Q: The target is the PTS EIIB type-3 domain of the lactose-specific PTS EIICB component from Staphylococcus aureus.

Target sequence: QTNVLVLCAGGGTSGLLANALNKAAEEYHVPVKAAAGGYGAHMDIMKEYQLIILAPQVASNYEDIKQDTDRLGIKLAKTQGAEYIKLTRDGQAALDFVQQQFEN

Starting nanobody, numbered sequentially along the chain: EVQLLESGGGEVQPGGSLRLSCAASGFTVSTSILSWYRQAPGKQREWVSIILANGIINYAESVKGRFTISRDNAKNTLYLQMSSLRAEDTAVYYCARLGSSGEPTPPGPYRYYWGQGTLVTVKP

The predicted pose of the binder on its target:
Amino acid sequence: QTNVLVLCAGGGTSGLLANALNKAAEEYHVPVKAAAGGYGAHMDIMKEYQLIILAPQVASNYEDIKQDTDRLGIKLAKTQGAEYIKLTRDGQAALDFVQQQFEN
Amino acid sequence: EVQLLESGGGEVQPGGSLRLSCAASGFTVSTSILSWYRQAPGKQREWVSIILANGIINYAESVKGRFTISRDNAKNTLYLQMSSLRAEDTAVYYCARLGSSGEPTPPGPYRYYWGQGTLVTVKP
Repeated sequence: QTNVLVLCAGGGTSGLLANALNKAAEEYHVPVKAAAGGYGAHMDIMKEYQLIILAPQVASNYEDIKQDTDRLGIKLAKTQGAEYIKLTRDGQAALDFVQQQFEN
Repeated sequence: EVQLLESGGGEVQPGGSLRLSCAASGFTVSTSILSWYRQAPGKQREWVSIILANGIINYAESVKGRFTISRDNAKNTLYLQMSSLRAEDTAVYYCARLGSSGEPTPPGPYRYYWGQGTLVTVKP
């Protein structure tokens, strides 16, 4: 199972993408489970995840968190505002986005 | 054009084995989310197995331990190895590819590309 953490500034917007991912994963039987969290709180739990997605409000922290994710072998992605909104509204697109982070 | 062509179906005795193939064209199997589905007479199409681009695999509980999904990237082909076959496995088996948001896809909530199906019959 691929565990994904979506981080936001604490206003709860990460829950929108996490919910879209979980709903699509259940519908299509994709072994992905997403959780939402606030930036900063991730330090205690990030080892449990294979991918961290930064919501637009915290995308500027990408380079800071990348040091930790590279050290721990965790994939890291950031999103722009329009892209994030699209992903929250289209769970299949959100699943495609997640899979793209592991293609190499 | 995205195409999926299943083969390998046929009649088999209970406890027997078959390997289904799904030849892909118009896309690369190694970078795709691919599934097998099946549809028994008079029933809804049901999910059987899935393989992600990163190689993570999942199975329906009813086939776990008996069926194995795999792919051959050089042949651009998806496989379903079926063993310990039972009468309830009788169905038309379909190969399916989950469409990408960056590709032309049919409108609506179902973005799978589907093959024509191959019939598997397990004799009583």

A: All structures and binding outcomes here are computed predictions, not measurements.

Q: The starting binder has no reliable pose, so its contacts are unknown. Do Ala53Phe in CDR2 and Ser100Thr in CDR3 make it tighter or looser?

A: Neither; predicted affinity is about the same. The pose stays uncertain, and the starting sequence remains the current lead.

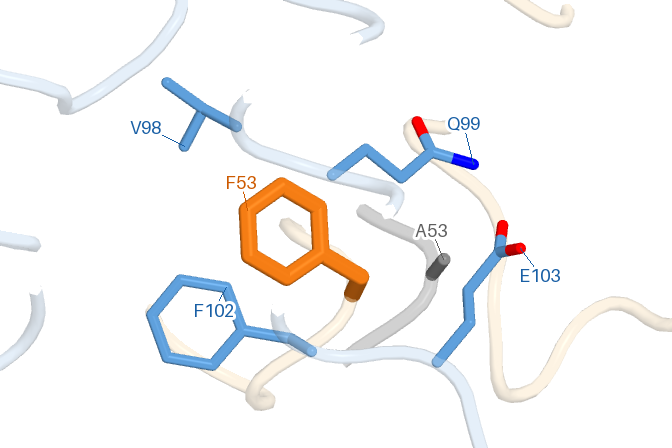
Ala53Phe by target Val98, Gln99, Phe102 and Glu103, with the old side chain gray, the new one orange and target residues blue. Only one of the repeated predictions is pictured each time, with dashes for its possible hydrogen bonds; the description keeps to bonds found in a majority of the models.

Q: Again with no known contacts, is binding preserved, improved or reduced after Ile57Thr in CDR2 and Gly99Pro, Thr105Pro and Tyr110Arg in CDR3?

A: Predicted binding is about unchanged. No dependable pose emerges, and the swaps are dropped.

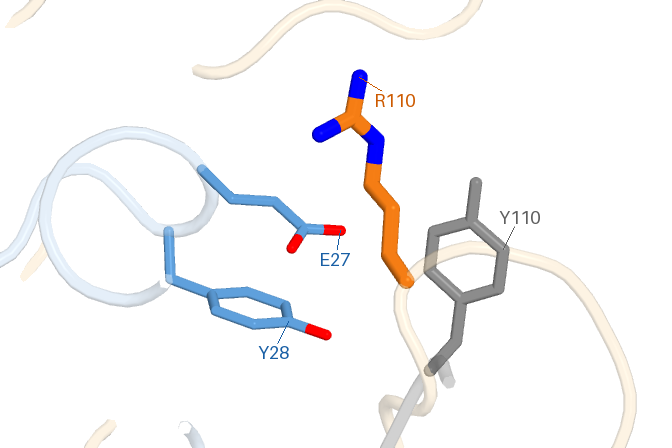
Tyr110Arg by target Glu27 and Tyr28.

Q: Would Leu52Ala and Asn54Leu in CDR2, together with Ala53Phe and Ser100Thr, be preferred over the still unplaced lead?

A: Yes, this design is predicted to bind better and becomes the current lead. Phe53 sits among target Thr2, Val30, Val32, Val98, Gln99 and Phe102. Leu54 also meets target Phe102, Thr100 rests against target Asp96, and Ala52 only grazes the surface.

Phe53 and Thr100 are not enough by themselves, so the swap at 52, 54 or both matters. A smaller residue 52 may let the ring reach this largely hydrophobic patch, with Leu54 covering its edge.

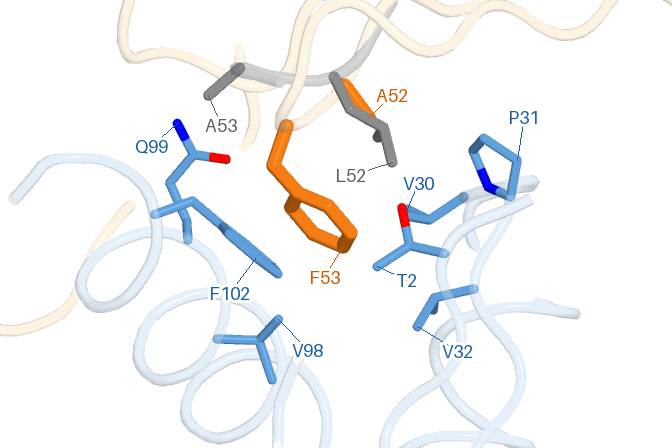
Ala53Phe and Leu52Ala, with the old binder laid onto the new pose, by target Thr2, Val30, Pro31, Val32, Val98, Gln99 and Phe102.

Q: In CDR2, Ile56 contacts target Gln1, Thr2 and Pro31, and Asn58 brushes target His29. In CDR3, Leu98 contacts target Tyr28 and Gln92, while Arg111 forms a salt bridge with target Asp90 and a backbone hydrogen bond to Gln92. Is a design with Ile56Gln, Asn58Gln, Leu98Thr and Arg111Asn tighter or looser?

A: Far looser in the prediction, with no reliable pose. Trading hydrophobic and charged side chains for neutral polar ones may remove needed support, but no single swap can be blamed.

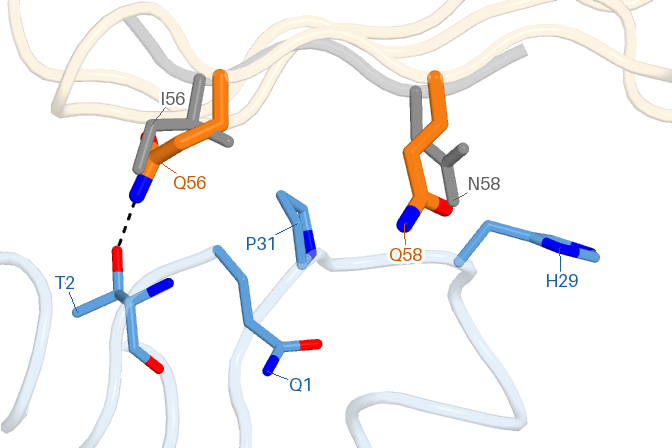
Ile56Gln and Asn58Gln by target Gln1, Thr2, His29 and Pro31.

Q: Ala52, Phe53 and Ile56 lie around target Val30 and Pro31, and Tyr110 has a backbone hydrogen bond to target Tyr28. How does binding fare after Ala52Leu, Phe53Ala, Ile56Val and Tyr110Arg?

A: It is predicted to fall sharply, so the lead stands. The pose becomes uncertain, plausibly because the ring at 53 goes while bulk returns at 52.

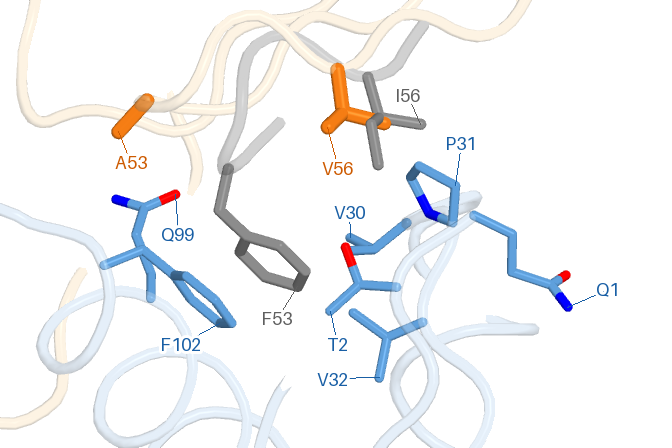
Phe53Ala and Ile56Val by target Gln1, Thr2, Val30, Pro31, Val32, Gln99 and Phe102.

Q: Would Ile56Ala alone be preferred, shortening the side chain against target Gln1, Thr2 and Pro31?

A: Yes, modelled binding improves, making this the current lead. Ala56 keeps only target Pro31, while Leu54 now reaches target Gln50. Less bulk may let CDR2 settle more comfortably.

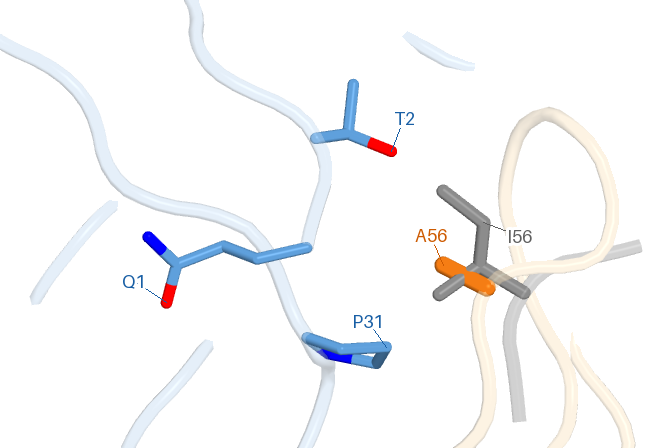
Ile56Ala by target Gln1, Thr2 and Pro31.

Q: Tyr110Phe takes the hydroxyl off the CDR3 residue that has a backbone bond to target Tyr28. Tighter or looser?

A: Neither; computed affinity roughly matches the lead, which stays. Phe110 lies against target Glu27 and Tyr28, while binder Tyr112 loses its packing on that tyrosine. The hydroxyl appears dispensable.

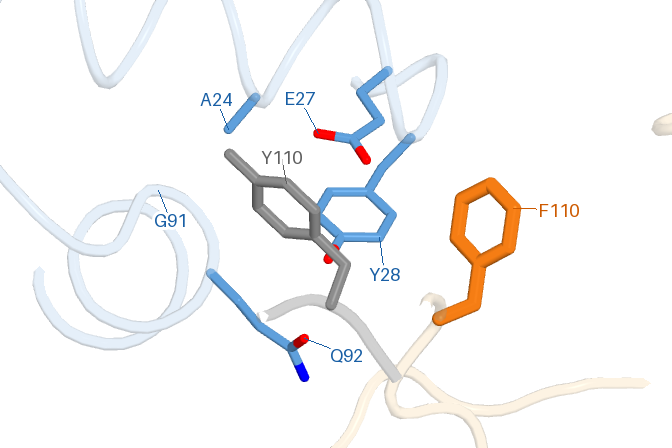
Tyr110Phe by target Ala24, Glu27, Tyr28, Gly91 and Gln92.

Q: Leu34 in CDR1 has no steady contact. In CDR3, Gly99 and Arg111 hydrogen-bond to target Gln92, and Ser101 touches target Ala93 and bonds to Asp96. Is binding preserved after Leu34Met, Gly99Ala, Ser101Ala and Arg111Lys?

A: Preserved, by prediction, and the lead is unchanged. Met34 makes no steady contact either, Ala99 keeps the backbone bond, and Ala101 and Lys111 keep their packing but lose their hydrogen bonds. Those bonds seem to add little, perhaps because water competes for them.

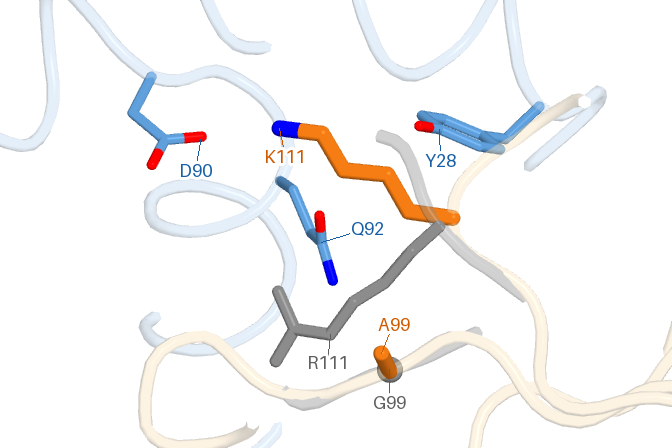
Arg111Lys and Gly99Ala by target Tyr28, Asp90 and Gln92.

Q: Would just Ser101Ala and Arg111Lys, at those same contacts, be preferred?

A: No; neither design is predicted to bind better. Ala101 touches target Ala93 and has a backbone bond to Asp96, while Lys111 meets target Gln92 and forms a salt bridge with Asp90. A small residue and a positive one seem adequate replacements.

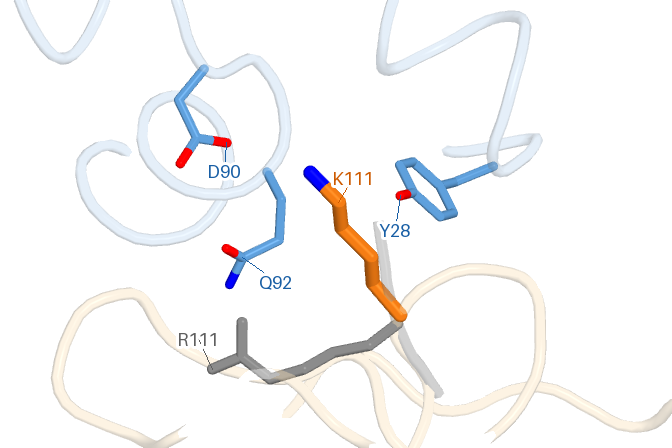
Arg111Lys by target Tyr28, Asp90 and Gln92.

Q: Phe53 now contacts target Thr2, Val30, Val32, Leu95, Val98, Gln99 and Phe102. Is Phe53Ala alone tighter or looser?

A: Far looser, as modelled, so Phe53 stays. Ala53 touches target Phe102 and makes backbone bonds to Thr2 and Gln99, but a methyl group cannot fill the space of a ring. Lost hydrophobic burial is the likely cause.

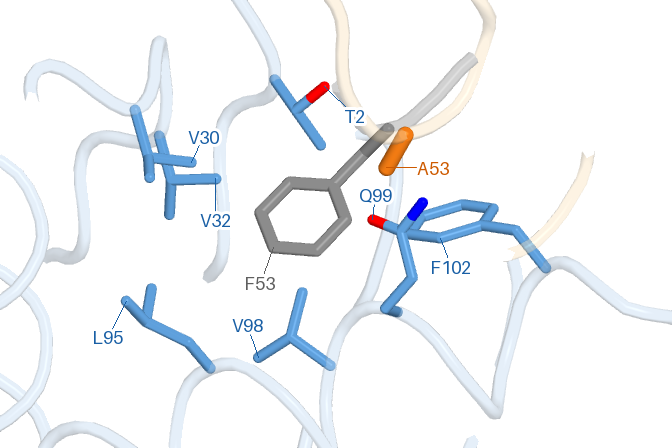
Phe53Ala by target Thr2, Val30, Val32, Leu95, Val98, Gln99 and Phe102.

Q: In CDR1, Thr31 contacts target Gln99 and Glu103, and Ile33 skims target Val30, Leu95 and Gln99. Leu54 meets target Gln50 and Phe102, and Ser101 meets target Ala93 and Asp96. What happens to binding with Thr31Gln, Ile33Asn, Leu54Val and Ser101Tyr?

A: It is greatly reduced in the prediction. Gln31 keeps the old contacts, Asn33 bonds to target Gln99 and Tyr101 to target Lys86. However, Val54 loses target Gln50, and Phe53 loses target Thr2, Val30 and Leu95. New polar contacts may not repay an unseated ring, though the responsible swap is unclear.

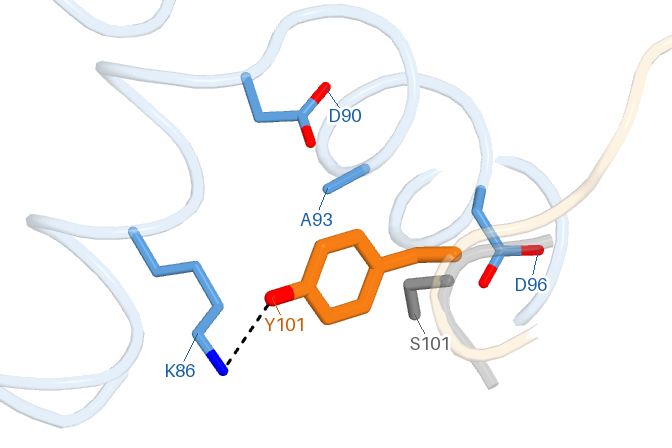
Ser101Tyr by target Lys86, Asp90, Ala93 and Asp96.

Q: Ile50 in CDR2 rests on target His29 and Val30, and Gly99 has its backbone bond to target Gln92. Would Ile50Thr with Gly99Asn be preferred?

A: Yes, predicted binding is slightly better, and this becomes the current lead. Thr50 keeps only target His29, and Asn99 retains the bond. Ile33 gains target Val30 and Asn58 gains target Pro31, while Phe53 loses target Leu95. These shifts do not clearly explain the gain.

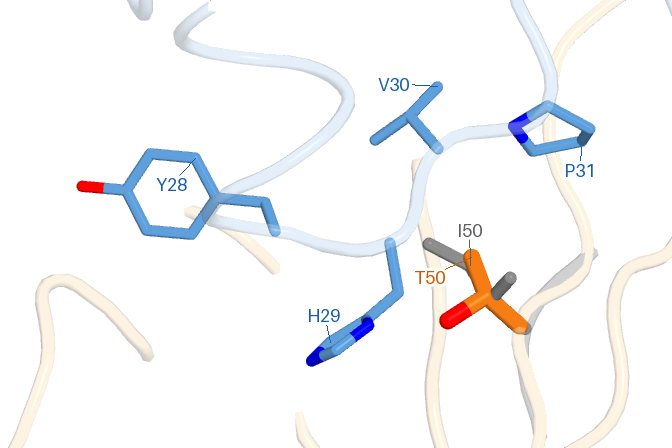
Ile50Thr by target Tyr28, His29, Val30 and Pro31.

Q: Arg111 now lies against target Tyr28, bonds to Gln92 and pairs with Asp90. Is Arg111Lys alone tighter or looser?

A: Neither; expected affinity is about level, so Arg111 stays. Lys111 keeps the contacts with target Tyr28 and Gln92 without the salt bridge, suggesting that the bridge is not essential.

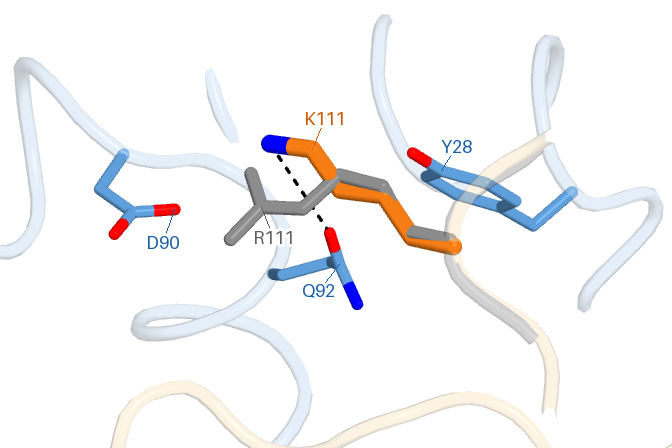
Arg111Lys by target Tyr28, Asp90 and Gln92.

Q: With Arg111 placed that way and Ser101 touching target Ala93, is binding preserved, improved or reduced by Ser101Met and Arg111Tyr?

A: Reduced, according to the prediction. Met101 spreads across target Lys86, Ala93 and Asp96, while Tyr111 keeps only packing against target Gln92. Either bulk at 101 or losing the flexible, positive side chain at 111 could be responsible.

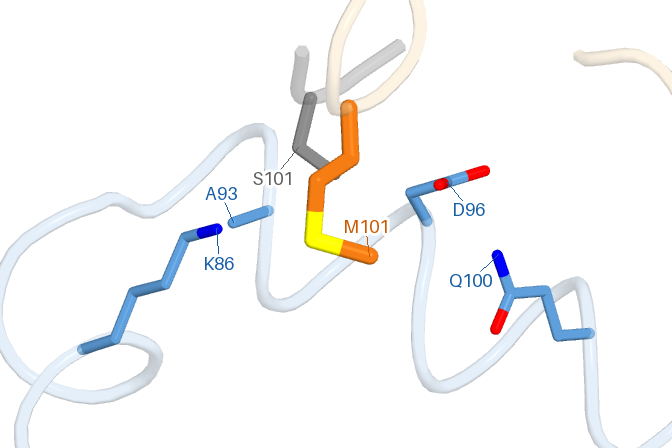
Ser101Met by target Lys86, Ala93, Asp96 and Gln100.

Q: Leu98 in CDR3 leans on target Tyr28. Would Leu98Ser be preferred?

A: No, the current lead is predicted to bind far better. Ser98 merely brushes target Gln92 and Asp96, and binder Thr31 and Asn99 lose their backbone bonds to the target. Leucine against the aromatic ring probably braces the wider interface in a way that small, polar serine cannot.

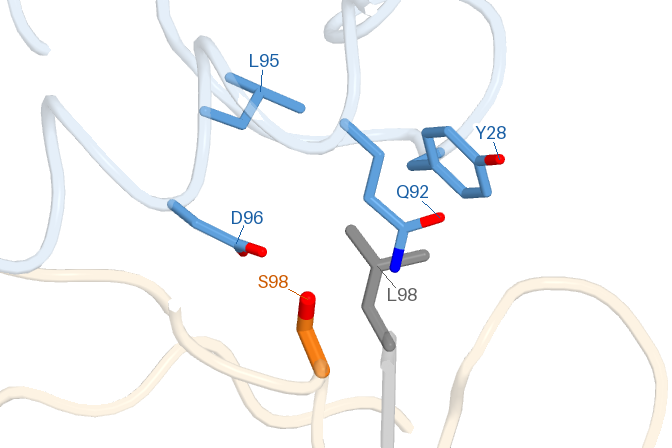
Leu98Ser by target Tyr28, Gln92, Leu95 and Asp96.

Q: Thr50 touches target His29, and Asn99 bonds to target Gln92. Is Thr50Ile with Asn99Ala tighter or looser?

A: Looser, as computed. Ile50 regains target Val30, but Ala99 loses the backbone bond. Alanine keeps that bond in an earlier design that also has Ile50, so the contacts give no firm explanation.

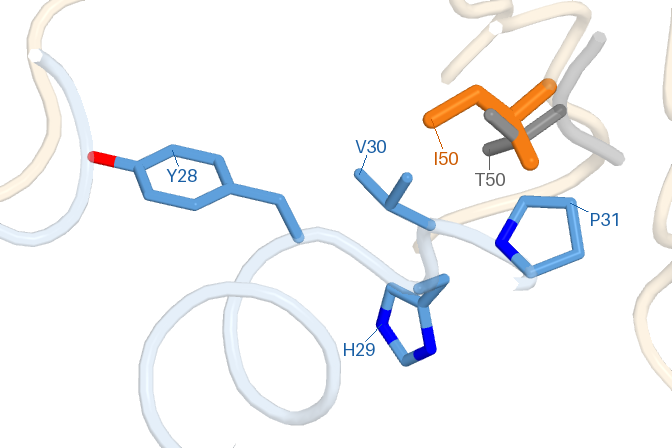
Thr50Ile by target Tyr28, His29, Val30 and Pro31.

Q: Asn58 in CDR2 sits against target Pro31. Is binding preserved, improved or reduced after Asn58Tyr?

A: Predicted binding is much reduced. Tyr58 bonds to target Gln1 and covers His29, Val30 and Pro31, but Phe53 loses target Val30 and Thr31 loses its bond to target Gln99. The larger ring may make its contacts by displacing more useful ones.

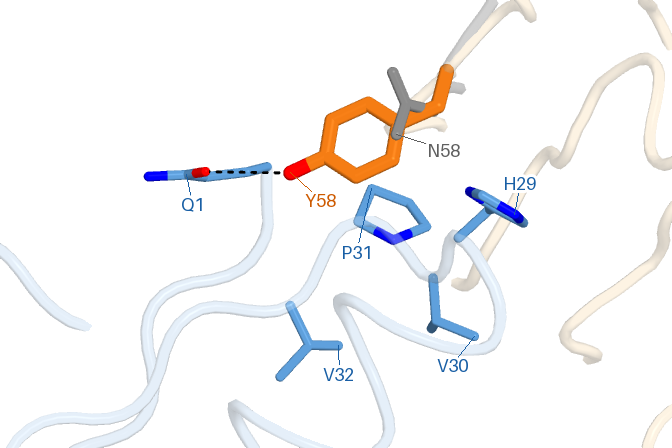
Asn58Tyr by target Gln1, His29, Val30, Pro31 and Val32.

Q: Thr50 meets target His29, while Ile57 hardly reaches target Pro31. Would Thr50Ile with Ile57Thr be preferred?

A: No; modelled binding is about equal, and the lead stays. Ile50 again adds target Val30, and Thr57 remains peripheral. This hints that position 99 matters more than 50 in their paired swaps, though no design isolates it.

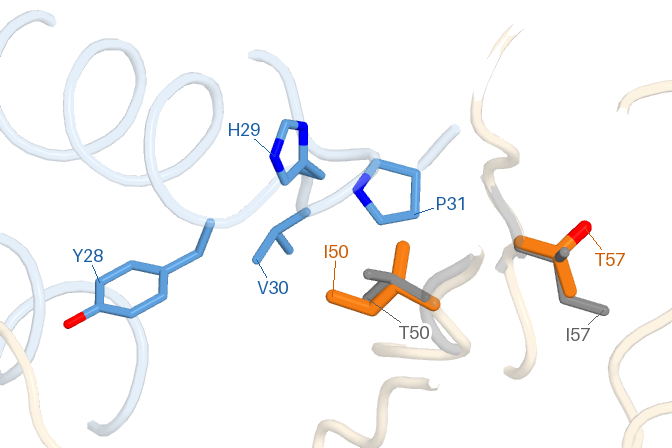
Thr50Ile and Ile57Thr by target Tyr28, His29, Val30 and Pro31.

Q: Which design is best overall?

A: The one carrying Ile50Thr, Leu52Ala, Ala53Phe, Asn54Leu, Ile56Ala, Gly99Asn and Ser100Thr. It is predicted to bind far better than the start, with moderate confidence in its interface.

Final sequence: EVQLLESGGGEVQPGGSLRLSCAASGFTVSTSILSWYRQAPGKQREWVSTIAFLGAINYAESVKGRFTISRDNAKNTLYLQMSSLRAEDTAVYYCARLNTSGEPTPPGPYRYYWGQGTLVTVKP

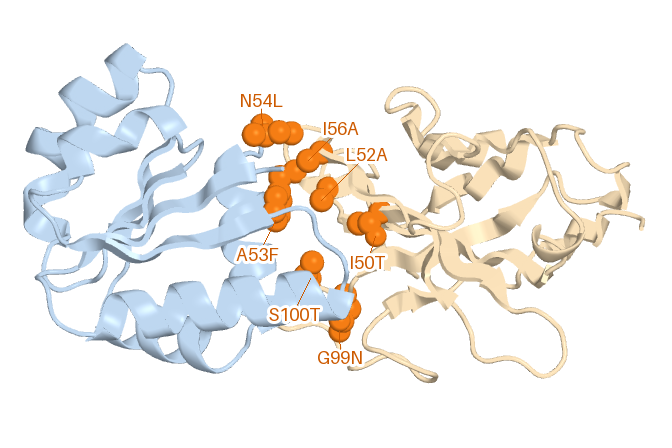
The final complex, with the target pale blue, the binder pale orange and side chains that differ from the start as orange spheres.

Q: What does this target want from a binder?

A: The predictions favor hydrophobic anchors, each supported by a single swap: Phe53 in the patch around target Val30, Val32, Val98 and Phe102, and Leu98 against target Tyr28. They also favor a small alanine at binder position 56. Small Ala52, hydrophobic Leu54 and polar Asn99 belong to improved designs, but their evidence comes from combined swaps.

Binder position 111 accepts arginine or lysine near target Asp90 and Gln92, position 101 accepts serine or alanine, and position 110 accepts tyrosine or phenylalanine.

The predictions argue against shrinking either anchor, placing tyrosine at 58 and, less certainly, adding bulk at 101. Extra contacts at the edge do not appear to compensate for disturbing the hydrophobic core.